The target is the ribonuclease P protein component from Ignavibacterium: MKLFSLSKYERIKEKKNIQLLIQDGSSVFSSKNSLKAIYLIQDSNEPGVKIAVGISRKAGKAVWRNKLKRIIRDAYRLNKNPLVKSAQQKNKQVLILFTSYSYNEQNNKKLHFNEIAEEVKSLLNKIEKRILGKSKGNQQSIR

The starting design is a 64-residue minibinder: MIENIKFLIYSPEEDGDVKRNGKGEKLSKEEADKIFEEIEKSDDYDILELEDDGKPLYVVLRKQ

The two are predicted to dock like this:
């Protein structure tokens, strides 16, 4: 069991999927507005969640940005299970691009894992609610 | 000039493959680097650096 790595099936690799996120995705902000996610929920025969992490080059120096990317990926891995389960149960593939919003090196020179992880968890919870509300749409019909 | 760019997706290690506003283009590395330099100087854009297993991928977004 690997706590801090993502399988290749959990990473967005293709430019076409990044393009779909940018063109068609929706945005949500973490509880303290430190982070932002752009996400897209699609019906799929291969349901699950794939992520990317992109940090603005203006947010900090390369070492700081790379450490933040790693922390966000680790926070996702530790908190992903409810979202992945909901996506699978609803036959959805979810694409997520995580980025910083108000969080930068000038205002957070040291990176605090627990604070960032709570912000990532808040994003995942908001996206999960959209899966549950988007699937079937609370159908009124009797089937 | 970069005035028409709403978003751009650039993978420098894939030899000039650029997606500008959803359309694929073939640019030389020199042409792509010039566009990137202009974007970096501008205050109108945000450049997100994505890590893809050691291969950089850049997503350029026009600021609101």
């Amino acid at each position: 069991m690997k706590l801090f790595s993502l399988s290749k099936y959990e990473r967005i690799k293709e430019k076409k999927n990044i393009q779909l996120l940018i063109q068609d995705g929706s945005s949500v902000f973490s509880s303290k507005n430190s982070l932002k996610a752009i996400y897209l929920i699609q019906d799929s025969n291969e349901p699950g969640v794939k992520i990317a992490v992109g940090i603005s080059r203006k947010a900090g120096k390369a070492v700081w940005r790379n450490k933040l990317k790693r922390i966000i990926r680790d926070a996702y891995r530790l908190n992903k299970n409810p979202l992945v389960k909901s996506a699978q149960q609803k036959n959805k593939q979810v694409l997520i691009l995580f980025t910083s919003y108000s969080y930068n090196e000038q205002n957070n020179k040291k990176l605090h894992f627990n604070e960032i992880a709570e912000e990532v968890k808040s994003l995942l919870n908001k996206i999960e609610k959209r899966i549950l509300g988007k699937s079937k749409g609370n159908q009124q019909s009797i089937r | 000039m970069i005035e028409n760019i709403k978003f751009l997706i650039y993978s420098p290690e894939e030899d000039g493959d650029v997606k500008r506003n959803g359309k694929g283009e073939k640019l030389s590395k020199e042409e792509a680097d010039k566009i990137f330099e202009e974007i970096e100087k501008s205050d109108d854009y945000d450049i997100l650096e994505l890590e893809d297993d050691g291969k950089p991928l850049y997503v350029v977004l026009r600021k609101q």

All structures and outcomes here come from computation, and none has been measured by experiment.

Is the F36Q candidate a weaker or stronger partner for the target than the starting design? Weaker, by prediction. F36, in the binder's helix, only grazes target R57, and glutamine does the same. The contacts do not explain the drop, though the ring may support the binder's own fold. The start remains the working design.

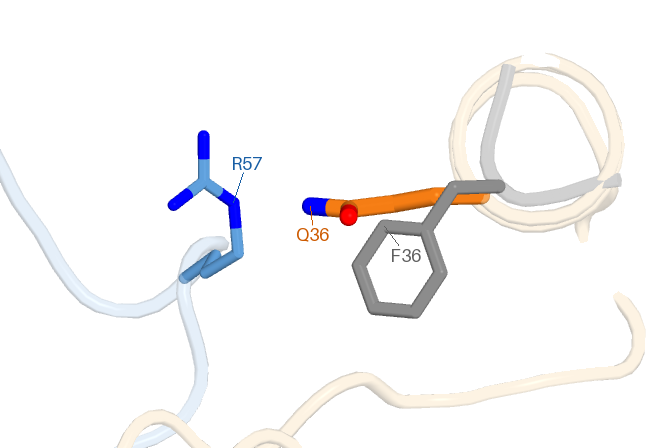
F36Q beside target R57, with the old side chain gray, the new one orange and target residues blue. The close-ups each come from a single predicted structure, whose polar contacts are dashed; the text counts only contacts that most of the models share.

Is the combination of E40K, L50K, E51D and K63L an upgrade over the working design? No, it is a predicted downgrade. The binder gives up salt bridges from E40 to target R57 and from E51 to target R73, plus L50's packing against target G54 and L97. It adopts a different pose, with L63 against target G54, I55 and T99. Added positive charge probably suits this basic surface poorly.

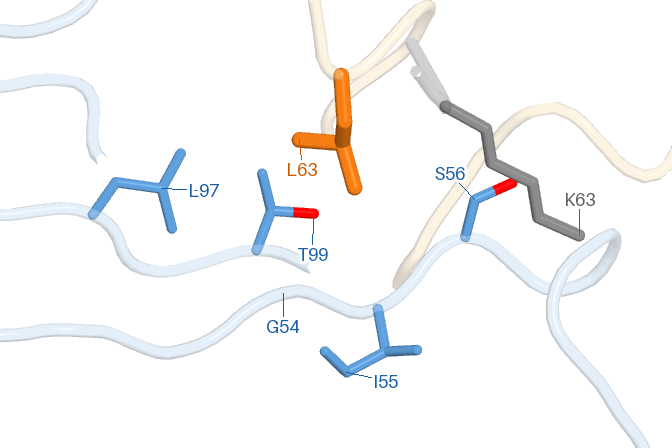
K63L near target G54, I55 and T99, with the old binder laid onto the new pose.

Would a binder ordered with E49D bind better or worse? Better, the prediction says, and it becomes the working design. Either acid on strand 4 pairs its backbone with target I55 and forms salt bridges with target R65 and K69. The shorter one may shift the fit: binder S11 and D15 gain polar contacts with target K15, and binder D53 with target R11, although E51 loses its salt bridge.

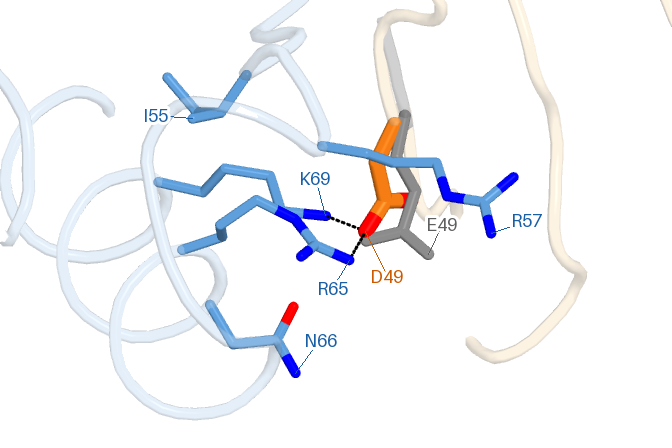
E49D with target I55, R65 and K69.

Is F7Y with D46E likely to harm binding? No, it is likely neutral, and the working design stays. On strand 1, tyrosine keeps the ring's packing against target Q19, I22 and Q23 and adds hydrogen bonds to both glutamines. On strand 4, position 46 trades a hydrogen bond to target S56 for packing. The gain and loss may cancel.

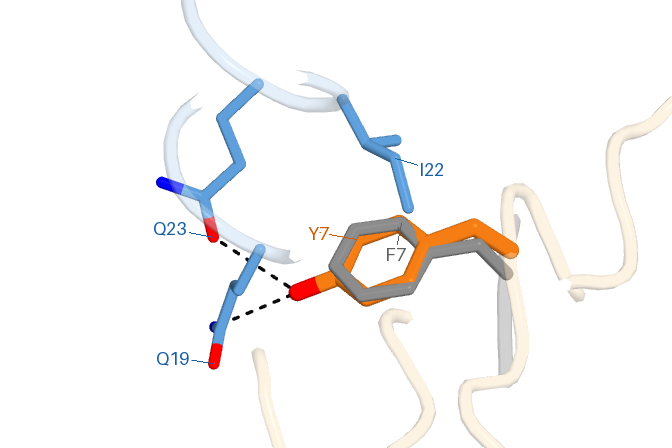
F7Y with target Q19, I22 and Q23.

Do K19T and E51Y make a weaker or stronger partner? Much weaker, as modelled. On strand 2, K19 rests against target Q23, whereas threonine only brushes target Q19. Binder E51 has a backbone hydrogen bond with target R73, whereas tyrosine just skims target K69. Binder S11 and D15 also let go of target K15.

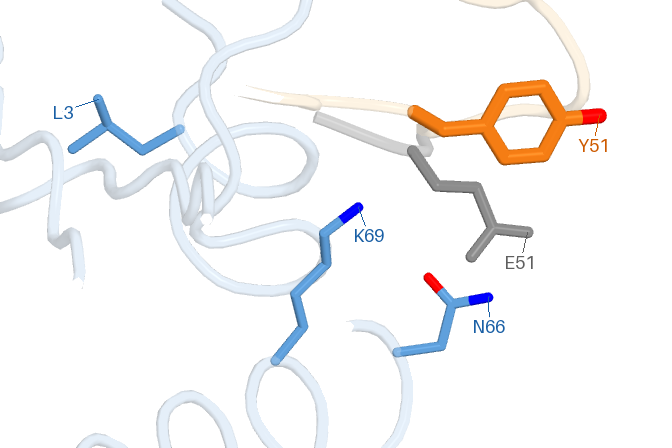
E51Y with target L3, N66 and K69.

Is F7W with G24I an upgrade for binding? Yes, a large predicted upgrade, and both edits join the working design. Tryptophan still covers target Q19, I22 and Q23 and adds a hydrogen bond to Q23, as does binder K19. On strand 3, isoleucine reaches target Q19, where glycine has no lasting contact. Fuller coverage of this target helix plausibly helps, though the edits' shares cannot be separated.

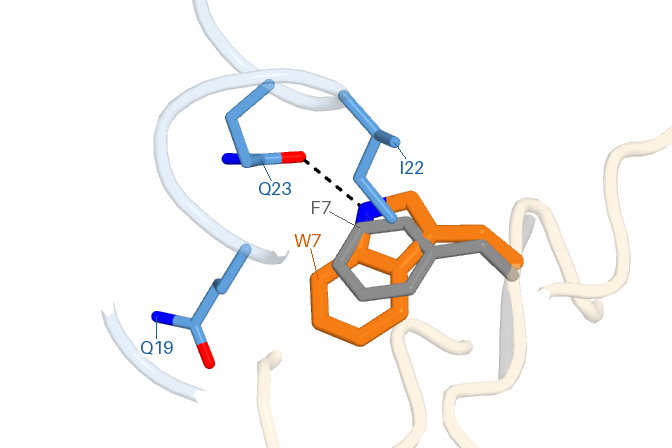
F7W with target Q19, I22 and Q23.

Would a candidate carrying N4K, E14S, D49E and E51D bind better or worse? Far worse, by prediction. No reliable placement on the target emerges, so its contacts cannot be read. In the working design, N4 and E14 make no lasting contact, while D49 and E51 engage target R65, K69 and R73 between them. That casts suspicion on the strand 4 pair without settling the cause.

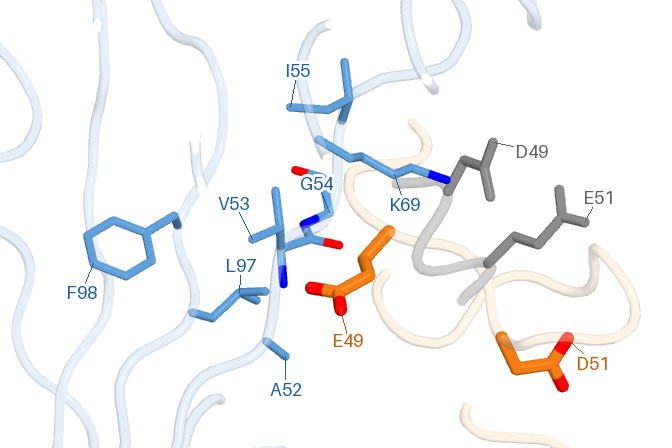
D49E and E51D near target I55 and K69, with the candidate laid onto the earlier design's pose.

Are I9W and L61V likely to harm binding? Yes, they are expected to be very harmful. I9, on strand 1, fits among target K15, I18, Q19 and I22, but tryptophan keeps only the first two, and neighboring binder W7 loses target Q23. On strand 5, valine retains leucine's contact with target I22. The losses suggest too much bulk at position 9.

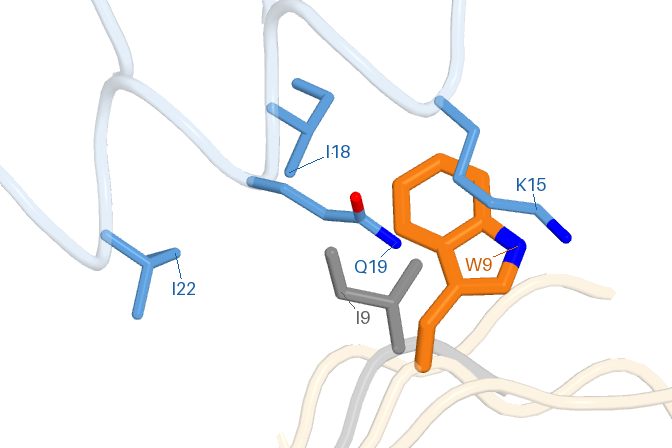
I9W with target K15, I18, Q19 and I22.

Is the candidate with I47E and Y58E a weaker or stronger partner? Much weaker, it appears from the model. Both original side chains lie against target R57. E47 keeps that packing and the backbone pairing, and E58 forms a salt bridge with the arginine, but binder W7 and K19 lose their hydrogen bonds to target Q23. An extra charge pair may be poor compensation for nonpolar cover around R57.

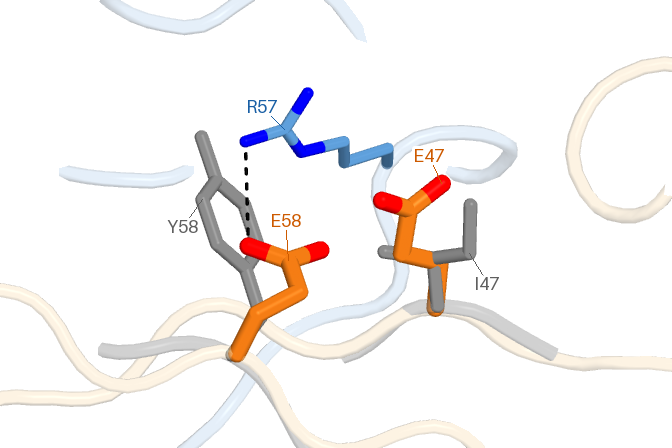
I47E and Y58E around target R57.

Is D49E with L50Q an upgrade over the working design? No, it is a steep computed downgrade. Position 49 keeps its backbone pairing and salt bridges, though it stops packing against target K69. Binder L50 lies over target G54 and L97, while glutamine meets target A52 instead. A polar amide is probably a poor match for that nonpolar patch.

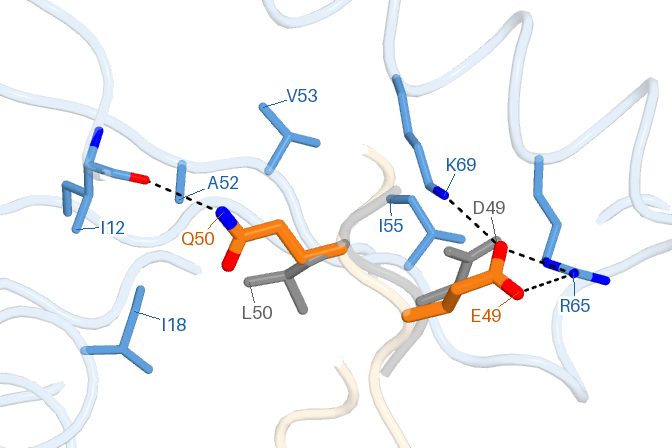
D49E and L50Q with target A52, I55, R65 and K69.

Would ordering L48N alone give a better or worse binder? Worse, as predicted binding drops. Leucine on strand 4 sits against target G54 and S56, and asparagine replaces that packing with a hydrogen bond to the S56 backbone. Glycine leaves the target's strand exposed, and a nonpolar cover seems worth more there than the new bond.

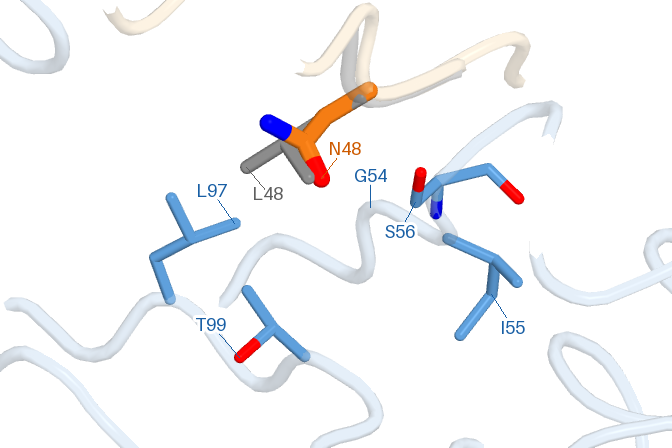
L48N with target G54, I55 and S56.

Is I24Y with D49E likely to be harmful? Yes, the prediction is for weaker binding. Binder position 24 leaves target Q19 to pack against and hydrogen bond with target Q23, while binder W7 and K19 lose their own bonds to that glutamine. Tyrosine may simply displace existing partners. E49 again keeps the salt bridges but loses packing against target K69.

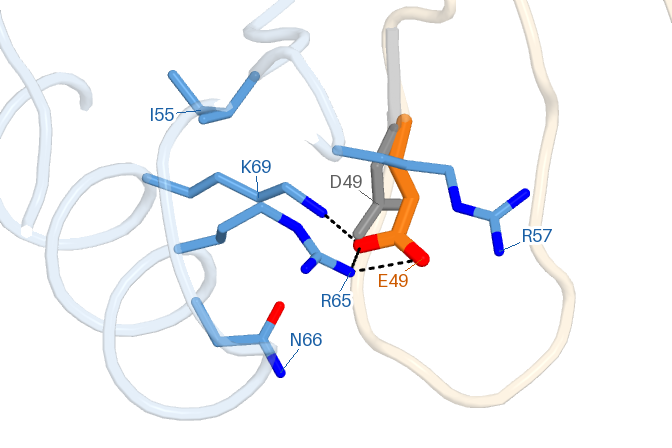
D49E with target I55, R65 and K69.

Do I9T, L48W, D49Y and D52E together make a weaker or stronger partner? Far weaker, as computed. Binder Y49 loses the backbone pairing with target I55 and the salt bridges to target R65 and K69, and E52 drops those to target R11 and R73. T9 gains a hydrogen bond to target Q19 but leaves I18 and I22. W48 touches more of the target than leucine does, including I38, L97 and T99, yet does not rescue the set.

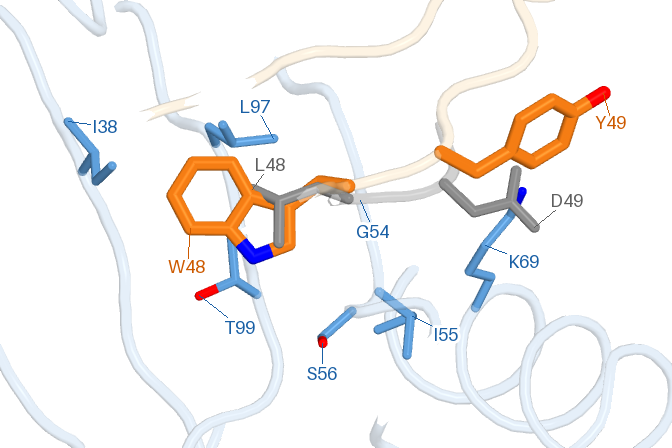
L48W and D49Y with target I38, I55, K69, L97 and T99.

Is D46A with L48D an upgrade for binding? No, it is a large predicted downgrade. Binder position 46 has no lasting contact before or after. Aspartate at 48 keeps target G54 but loses S56, and puts a charge where leucine supplies nonpolar cover. This agrees with L48N, although D46A may contribute.

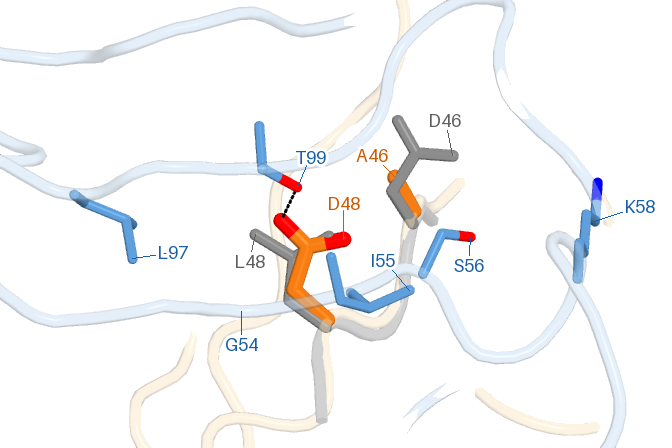
L48D and D46A with target G54, S56 and K58.

Would a candidate with D49E and D52P bind better or worse? Worse, according to the model. D52, on strand 4, forms salt bridges with target R11 and R73, whereas proline only skims target R11, I12 and K13 and may also distort the strand. E49 holds its polar contacts but no longer packs against target K69.

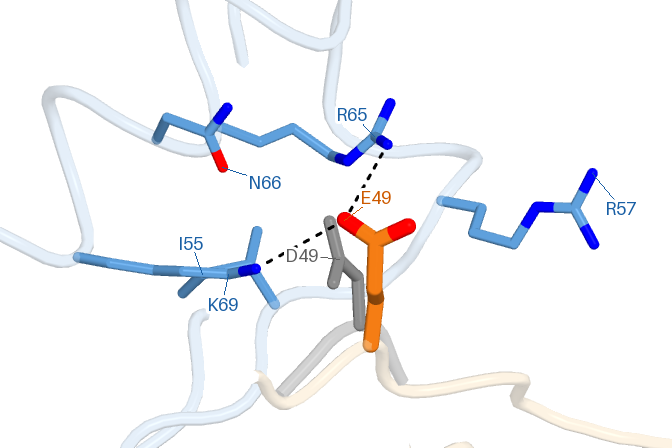
D49E beside target I55, R65 and K69.

Is the set W7Y, I24T, L48N and E51D likely to harm binding? Yes, severe harm is predicted, and the binder finds no dependable pose. The edits alter residues that meet the target's helix at Q19, I22 and Q23, its strand at G54 and S56, and its basic K69 and R73. L48N is unfavorable alone, but the others' roles remain unresolved.

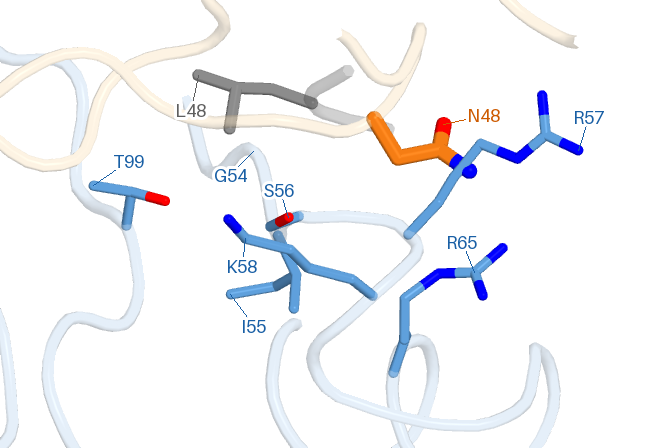
L48N near target G54 and S56, with the candidate laid onto the earlier design's pose.

Is the candidate with K19R and E51F a weaker or stronger partner? Weaker, by prediction. Arginine preserves the charge of binder K19 but loses its hydrogen bond and packing with target Q23. Phenylalanine hardly reaches target K69, and E51's backbone hydrogen bonds with target K69 and R73 disappear. Either loss could matter.

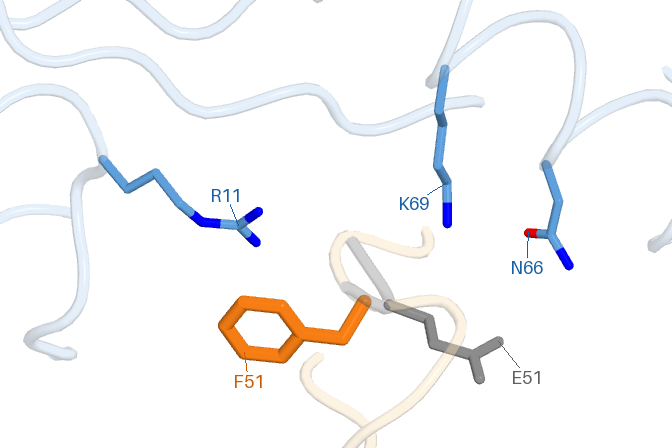
E51F with target R11, N66 and K69.

Is E13K with D53N an upgrade over the working design? No, it is a predicted sideways move, and neither loop edit is kept. Binder position 13 has no lasting contact either way. N53 gives up aspartate's salt bridge with target R11, which suggests that this bridge contributes little.

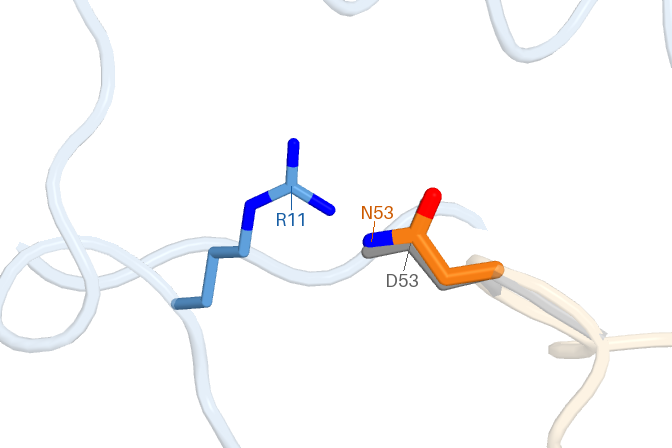
D53N beside target R11.

Would a binder ordered with D15G, D17V, D49E and D52I bind better or worse? Better, by prediction, and all four edits are kept. I52 exchanges salt bridges with target R11 and R73 for packing against target K13, E14 and I18, and binder L50 also reaches I18. G15 loses a salt bridge to target K15, but binder E14 gains one. V17, like D17, makes only glancing contact, and E49 keeps its backbone pairing and its bridge to target R65 but not to K69. The added packing may outweigh the lost polar contacts, though no single edit can take the credit.

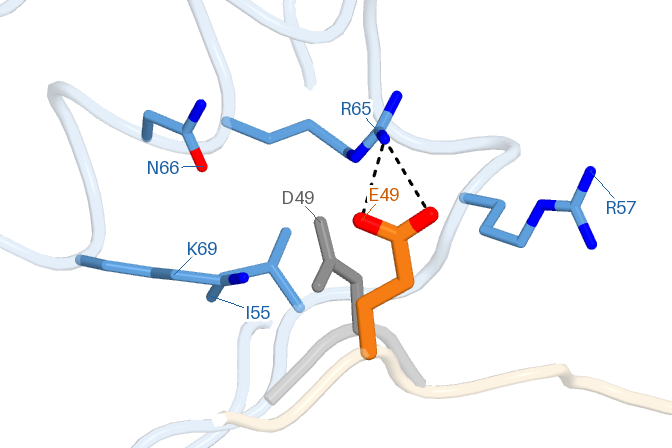
D49E among target I55, R65 and K69.

The best design overall carries F7W, D15G, D17V, G24I and D52I, with position 49 back at glutamate, and is predicted to bind far better than the start: MIENIKWLIYSPEEGGVVKRNGKIEKLSKEEADKIFEEIEKSDDYDILELEIDGKPLYVVLRKQ

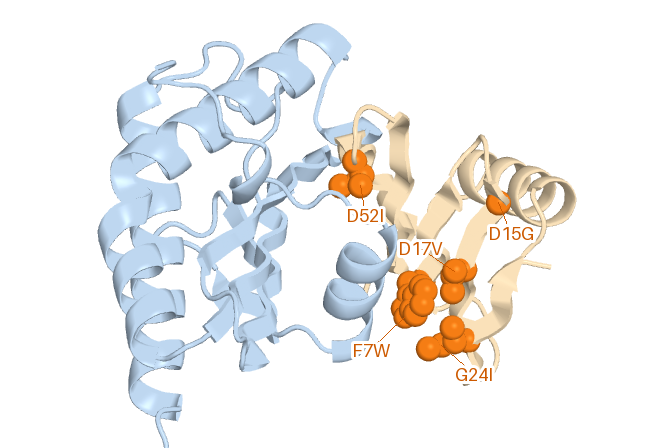
The whole final complex, with the target pale blue, the binder pale orange and side chains that differ from the start as orange spheres.

The predictions favor a binder whose strand 4 pairs with the target's backbone, position 47 with target R57 and position 49 with target I55. Position 49 suits an acid facing target R65 and K69: aspartate wins the only isolated comparison, though glutamate serves in the best design. Leucines at 48 and 50 cover the area around target G54, and isoleucine at 52 can extend the packing toward target I18. Acids at binder 40 and 43 meet target R57 and K58.

Against the target helix spanning K15 to Q23, the favored arrangement is an aromatic ring at 7, best seen as tryptophan together with isoleucine at 24, and aliphatic side chains at 9, 57, 59 and 61. The predictions disfavor a small polar residue at 48 and glutamine at 36. On the less direct evidence of combined edits, they also disfavor polar or charged residues at 50, a bulky ring at 9, 49 or 51, acids at both 47 and 58, and extra lysines facing this basic surface.